Residue replacements in a minibinder against a Rothia Tat pathway signal sequence domain protein

Target, the Rothia Tat pathway signal sequence domain protein (possibly a single domain of it): MTELGTSRRRFLRAAAVGIPAAGALAVGSTLTAPAANAAQASSTPSNQNQNPEAQGAATNAQYLSEKAKNFHILLDMYKQAGDAVDATQLTQEAQRIRGAADESNSPFPSRPVSWAGVQLERDRMQLAAKINYAAMRAEELADERTRAGGGVPQGRDAVRQAAQRRVIYRVLSSASRDTDALVTKLENLAKGR

Starting binder: EDFYARTFYFRIPSSEADRRERLLRRLAEESDRYFLSFRDRDGRRYYALFNEDGDLVLLLAVR

The predicted pose of the binder on its target:
Amino acid sequence: MTELGTSRRRFLRAAAVGIPAAGALAVGSTLTAPAANAAQASSTPSNQNQNPEAQGAATNAQYLSEKAKNFHILLDMYKQAGDAVDATQLTQEAQRIRGAADESNSPFPSRPVSWAGVQLERDRMQLAAKINYAAMRAEELADERTRAGGGVPQGRDAVRQAAQRRVIYRVLSSASRDTDALVTKLENLAKGR
Amino acid sequence: EDFYARTFYFRIPSSEADRRERLLRRLAEESDRYFLSFRDRDGRRYYALFNEDGDLVLLLAVR
Repeated sequence: MTELGTSRRRFLRAAAVGIPAAGALAVGSTLTAPAANAAQASSTPSNQNQNPEAQGAATNAQYLSEKAKNFHILLDMYKQAGDAVDATQLTQEAQRIRGAADESNSPFPSRPVSWAGVQLERDRMQLAAKINYAAMRAEELADERTRAGGGVPQGRDAVRQAAQRRVIYRVLSSASRDTDALVTKLENLAKGR
Repeated sequence: EDFYARTFYFRIPSSEADRRERLLRRLAEESDRYFLSFRDRDGRRYYALFNEDGDLVLLLAVR
């Protein structure tokens, strides 16, 4: 029953605990994103007064592509877990999903000015809503398992956990498809298509 | 399975934000729906409503 608005405070603590995760260490390895952004900036010297929307879309596509890689890793890790897992596993899963949600709350680095670009920023926010929802559900499930003693659930509890994990996975899968589609839309806009 | 998978997106003035949040929280409490409030890193607040299947059906952007 924890209010959705307080999930951010929980995540900030969980992110610190989640530092050992390879993905958390790789957040500093958004080095590919900074390097890609640097390469992006260096590859558009002739477009200062030509089609700035395309330049911004290319920047945003590169940025989102790097986040998409991290998100696909998260989805694969979540799929590998069994249906009946203990509170430690659920907490680690929730921390990883919350990390992706917090990253998804970042606006595009290049602010759109056209109608087409504004629609893609809207798509980004719809995507962020899905990931934040998955994080909330994963956190609630982990808290529930912890209150129940933390061990691997059995019987009715195992069936209930499996059902809830399937909902979370379905939302994450939908978000993964939306991320890939949004990258494609940004790439098309960058090419003037 | 994607029947009615349409998401309604609206921008609302900040003066209406509290009223809309209360209405959506009440709607979620009275049904099998889920309400989420979150902020992007620029501080803009969003309200989202999900159905029981986990589909995003409504997204409000404040301001």

Every structure and binding outcome described here was predicted by computation, and none was measured experimentally.

1. With Y46Q, predicted affinity fell sharply from that of the starting design. Y46, on the binder's third strand, had rested against target M125, and with glutamine there the complex could not be placed reliably. A smaller, polar side chain was probably a poor substitute for a ring covering the methionine.

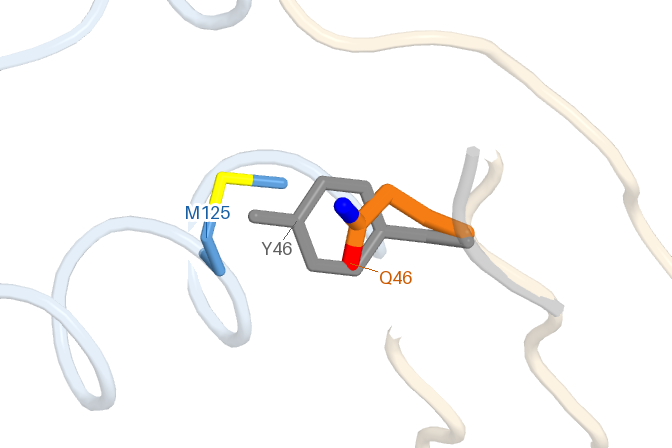
Y46Q beside target M125, with the old side chain in gray, the new one in orange and target residues in blue. In every panel, a dashed line is a polar contact in that particular model; the text follows the consensus of the predictions, so the two can differ.

2. Carrying F38Y, the binder was expected to attach more firmly, and this candidate became the running best. The second-strand phenylalanine had lain against target A128, A129 and N132. Tyrosine kept the last two, exchanged A128 for N105 and hydrogen-bonded to the A129 backbone, plausibly a useful anchor added to an already buried ring. The pose also shifted, bringing binder F10 onto target L25 and letting binder Y34 hydrogen-bond to target E140.

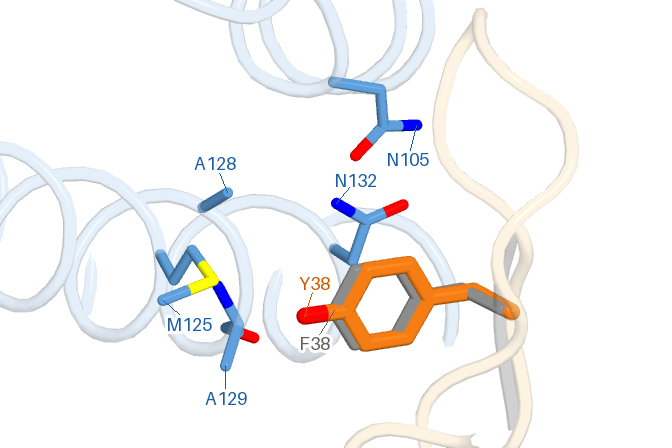
F38Y with target N105, A128, A129 and N132.

3. Relative to the running best, L36Q seemed in the prediction to strongly disfavor complex formation. Leucine on the second strand had nestled among target N132, Y133 and M136, whereas the glutamine candidate had no dependable binding mode. This largely nonpolar patch presumably offered an amide little in return for shedding its water.

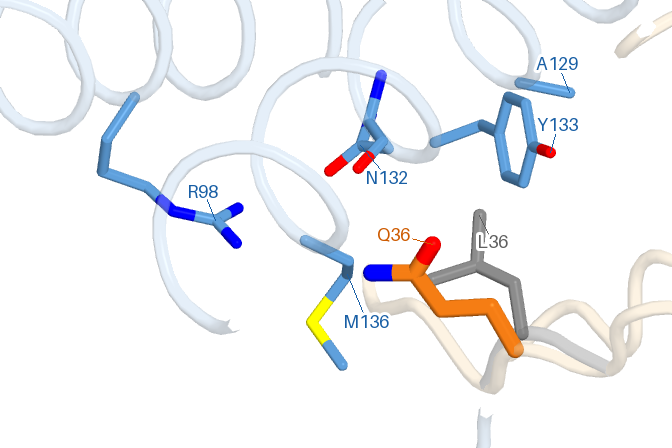
L36Q with target N132, Y133 and M136.

4. F50Q likely disfavored binding, according to the prediction. The third-strand ring had covered target A129, K130 and Y133. Glutamine lost K130 but hydrogen-bonded to the A129 backbone, and in the altered pose binder D53 formed a salt bridge with target R170. Meanwhile, binder F10, Y34 and L59 each lost a contact. The new polar interactions apparently did not repay the lost packing.

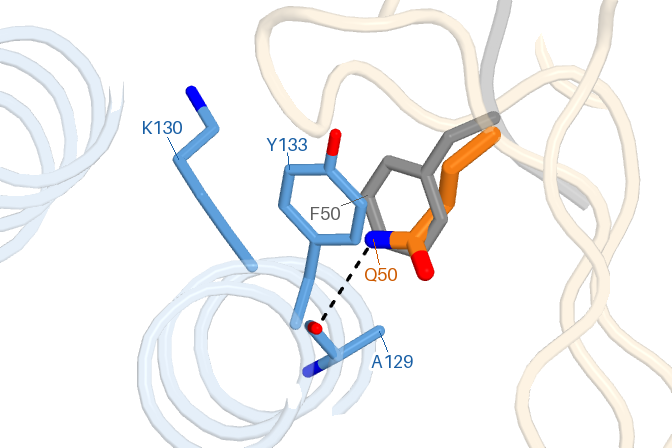
F50Q with target A129, K130 and Y133.

5. The computed verdict on R20K was roughly neutral for binding, so the running best stood. Arginine in the binder's helix had made no persistent contact. Lysine kept the charge and reached target L25, while binder F10 lost hold of that same residue, which looked like an even trade.

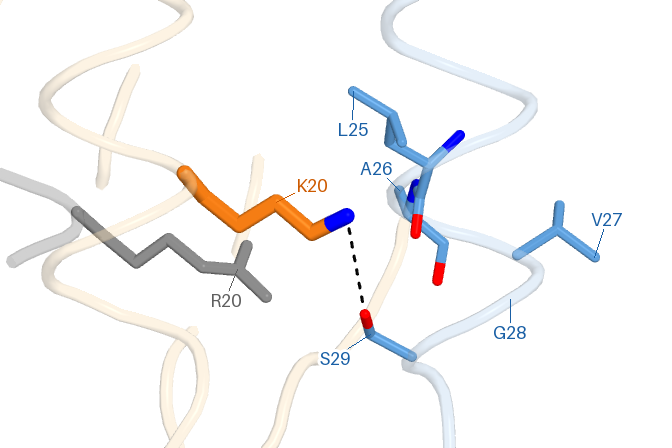
R20K near the target loop from L25 to S29.

6. Predicted affinity increased with Y9F, which was carried forward. Both rings, on the binder's first strand, lay against target R122 and M125, and the shifted pose lost the contact between binder F10 and target L25. Shedding a hydroxyl with no evident partner may have made burial cheaper, but the contacts alone did not explain the gain.

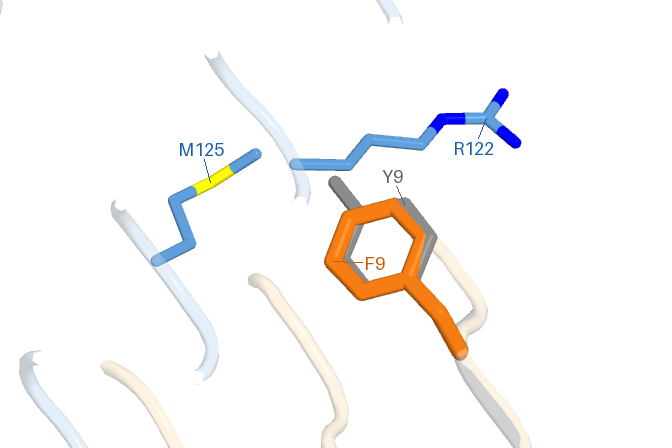
Y9F with target R122 and M125.

7. Carrying L56V, the binder was predicted to attach far less firmly. This loop leucine had reached target Q126 and A129, and valine left no convincing arrangement of the two proteins. Valine is also hydrophobic, but it is shorter and branches next to the backbone, so reach and shape probably mattered here.

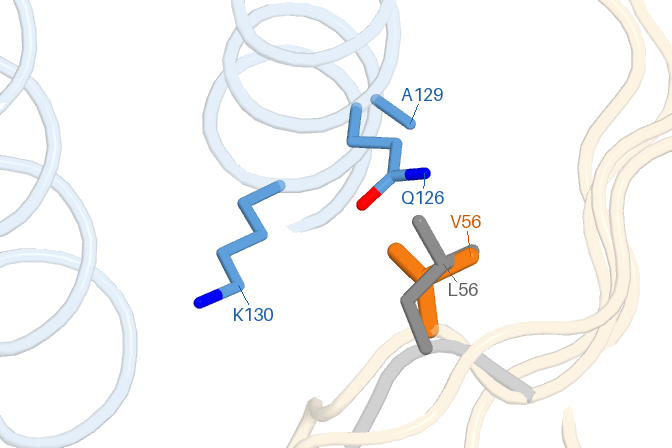
L56V with target Q126, A129 and K130.

8. Y34W seemed to favor the modelled complex, and it joined the running best. The second-strand tyrosine had contacted target Y133, M136, R137 and E140, hydrogen-bonding to the last. Tryptophan gave up E140 and kept the other three in an adjusted pose. Its broader ring may have covered that stretch of helix well enough to outweigh the lost bond.

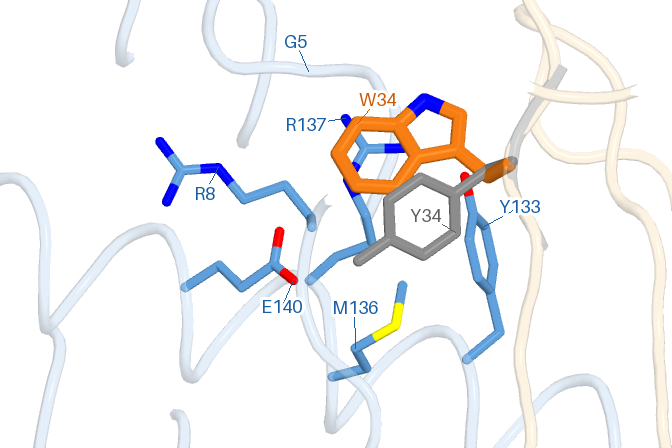
Y34W with target Y133, M136, R137 and E140.

9. R41G likely worked against complex formation, as modelled. The arginine, in a binder loop, had made a backbone-to-backbone hydrogen bond with target N105 while touching and hydrogen-bonding to target S106. Glycine preserved only the backbone bond, suggesting that the side chain had contributed a grip of its own.

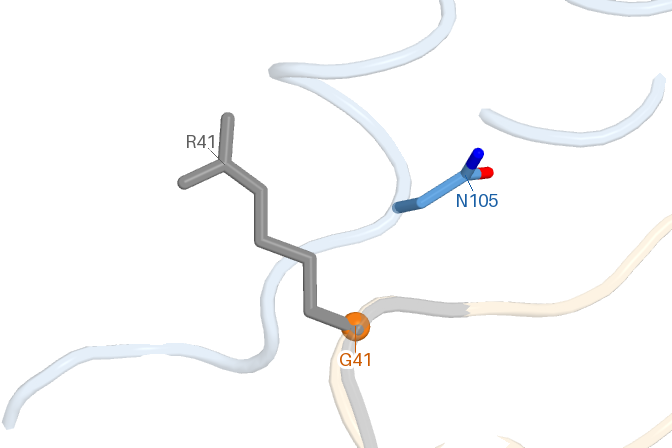
R41G beside target N105.

10. For E29R, the prediction was essentially neutral for binding, and the replacement was not kept. Neither residue at this position in the binder's helix engaged the target consistently, which may explain why a charge reversal was tolerated. The pose moved binder R11 near the similarly charged target R122, without an apparent net cost.

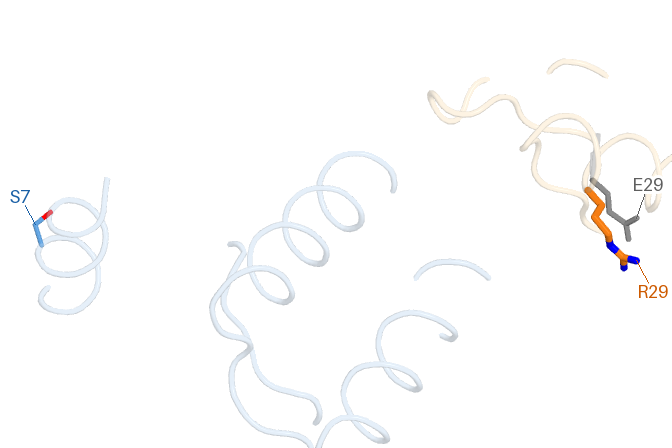
E29R near target S7.

11. Following R41I, computed affinity dropped below that of the running best. Isoleucine retained the backbone bond to target N105 and, unlike glycine, still leaned on target S106. Both replacements lost the hydrogen bond to S106, so bulk alone seemed insufficient, and arginine's polar end was probably part of its value.

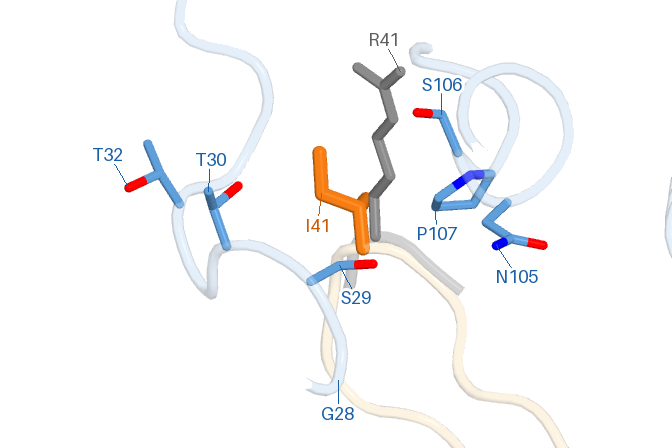
R41I with target N105, S106 and P107.

12. With F9L, the binder was expected to hold the target less firmly. Leucine still met target R122 but no longer M125, and as the pose moved, binder Y38 lost its hydrogen bond to the target A129 backbone. Tyrosine and phenylalanine had both spanned R122 and M125, which argued for an aromatic ring at this position.

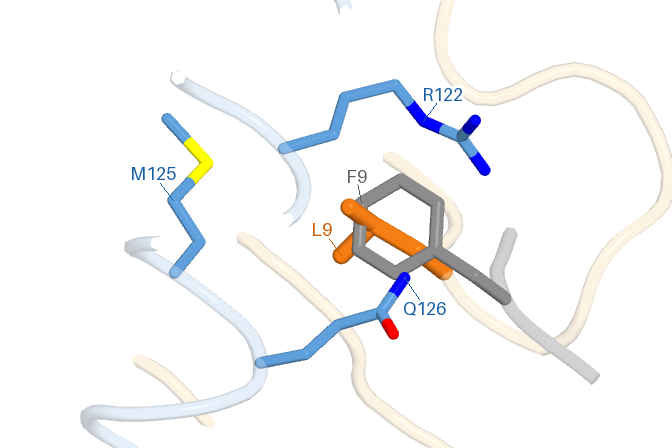
F9L with target R122, M125 and Q126.

13. Against the running best, N51I appeared to heavily disfavor the predicted complex. The binder's loop asparagine had only grazed target Y133, yet isoleucine yielded no trustworthy docked structure. So faint a contact could not account for this. Asparagine often stabilizes turns, and this one may have helped position binder F50 and L56.

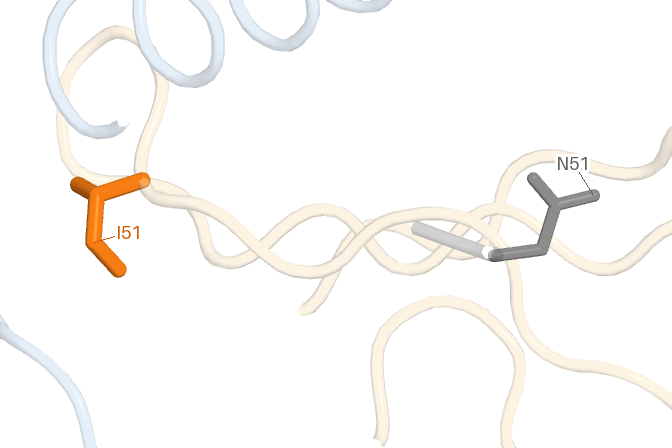
N51I, with no target residue near enough to be drawn.

14. D40H likely disfavored complex formation to a large degree, the prediction indicated. Aspartate on the binder's second strand had sat against target N105, and with histidine no well-defined complex emerged. The larger ring may have crowded the neighboring backbone pairing with N105, although loss of the negative charge could also have mattered.

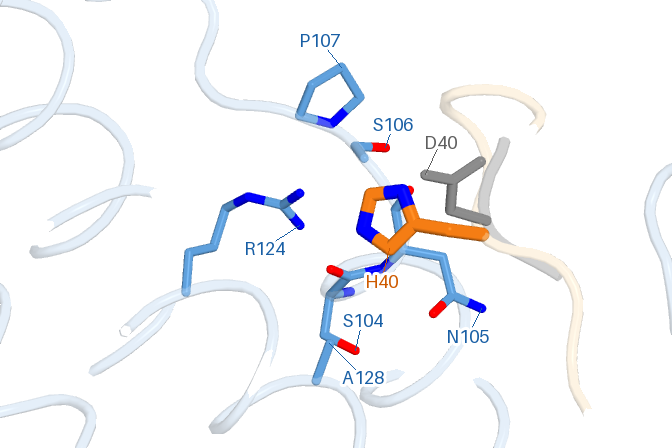
D40H with target S104, N105, S106 and P107.

15. F35M was computed to be destabilizing for binding. Old and new side chains alike merely brushed target M136, so direct contacts offered no explanation. Lying between W34 and L36 on the binder's strand, the phenylalanine probably faced the other way and may have supported the fold behind them.

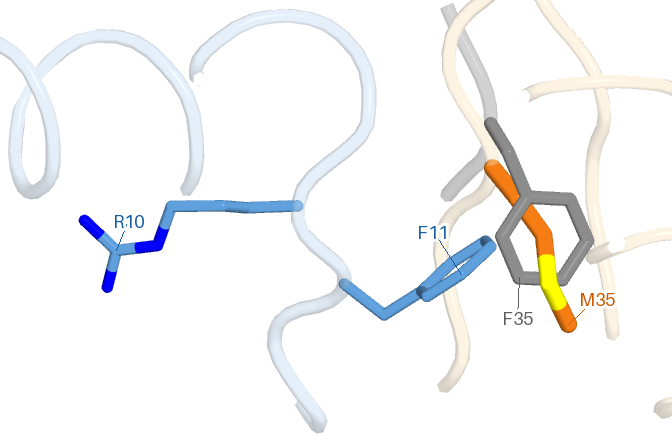
F35M near target R10 and F11.

16. Modelled affinity rose with R33L, and this candidate took over as the running best. Neither side chain at this binder loop position held a lasting contact with the target, but the pose changed and neighboring binder D32 came to rest on target F11. Any benefit was probably indirect, perhaps through the conformation or reduced charge of the loop.

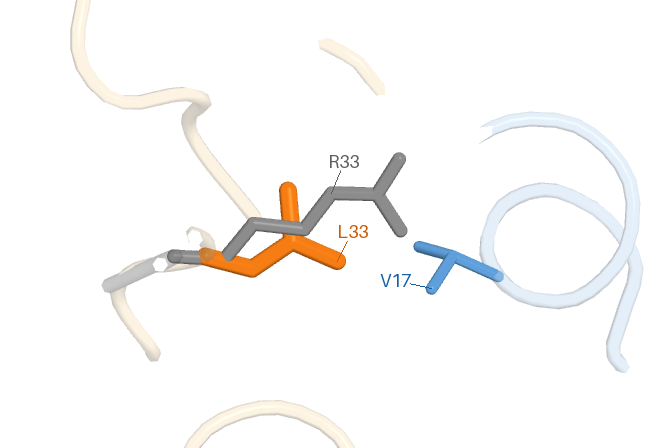
R33L near target V17.

17. Carrying I12A, the binder was predicted to attach more weakly. The first-strand isoleucine had touched target A24, which alanine no longer did. Binder R41 also stopped packing against target N105, while binder D42 met target P107 and binder D53 formed a salt bridge with target R170. These additions evidently fell short, perhaps because trimming the isoleucine cost both target contact and internal packing.

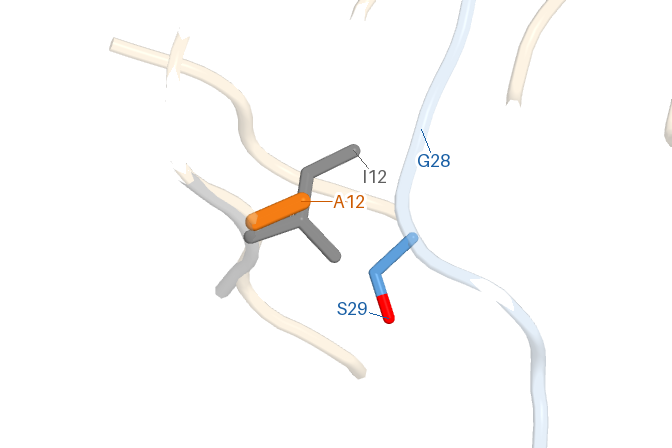
I12A near target G28 and S29.

18. L36I seemed to leave predicted complex formation about where it was, and leucine was retained. Isoleucine met the same target residues, N132, Y133 and M136, although binder D32 slipped off target F11. Taken with the glutamine result, this suggested that the site needed nonpolar bulk but tolerated different branching.

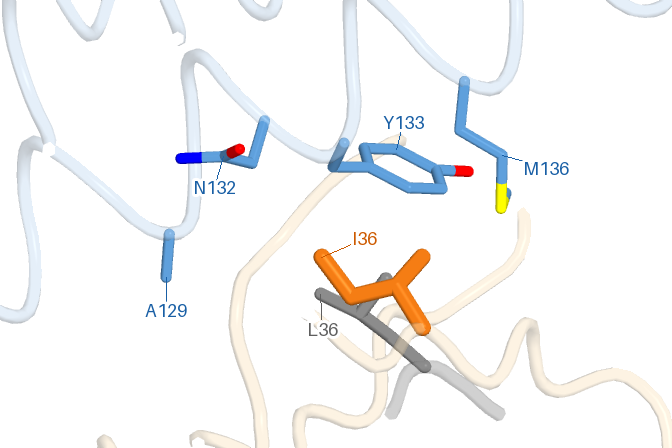
L36I with target N132, Y133 and M136.

The best design overall was candidate 16, which combined Y9F, R33L, Y34W and F38Y. It was predicted to bind far better than the starting design, with a confidently modelled interface.

Final binder: EDFYARTFFFRIPSSEADRRERLLRRLAEESDLWFLSYRDRDGRRYYALFNEDGDLVLLLAVR

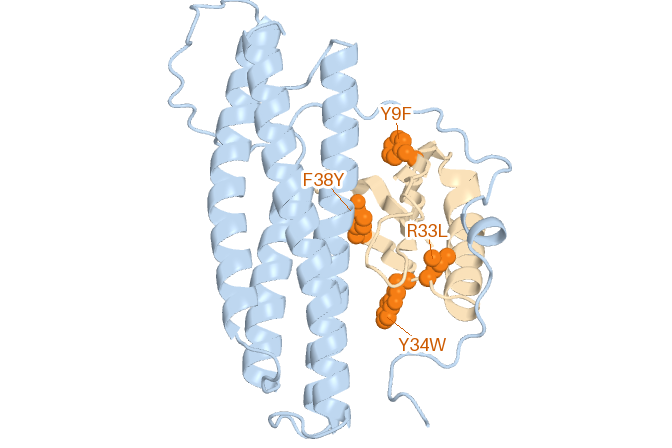
The whole final complex, with the target in pale blue, the binder in pale orange and the replaced side chains as orange spheres.

The predictions favored a binder that laid aromatic and aliphatic side chains along the target helix from R122 to R137. At one end, binder F9 covered target R122 and M125, with binder Y46 also on M125. In the middle, binder F50 and a full-length leucine at 56 flanked target A129, while binder Y38 combined ring packing with a hydrogen bond to that residue's backbone. At the far end, leucine or isoleucine suited binder position 36 and tryptophan suited 34, both against target Y133.

Beside this helix, the target's N105 and S106 called for polar partners, with the predictions preferring aspartate at binder position 40 and arginine at 41. They also favored binder I12, L33, F35 and N51, possibly for indirect reasons, whereas helix positions 20 and 29 tolerated the replacements tried. The changes to avoid, on this computed evidence, were glutamine in place of the hydrophobic residues at 36, 46 or 50, smaller side chains at 12 or 56, and loss of the ring at 9. An extra hydrogen bond or salt bridge was no assurance of better predicted binding when packing was given up for it.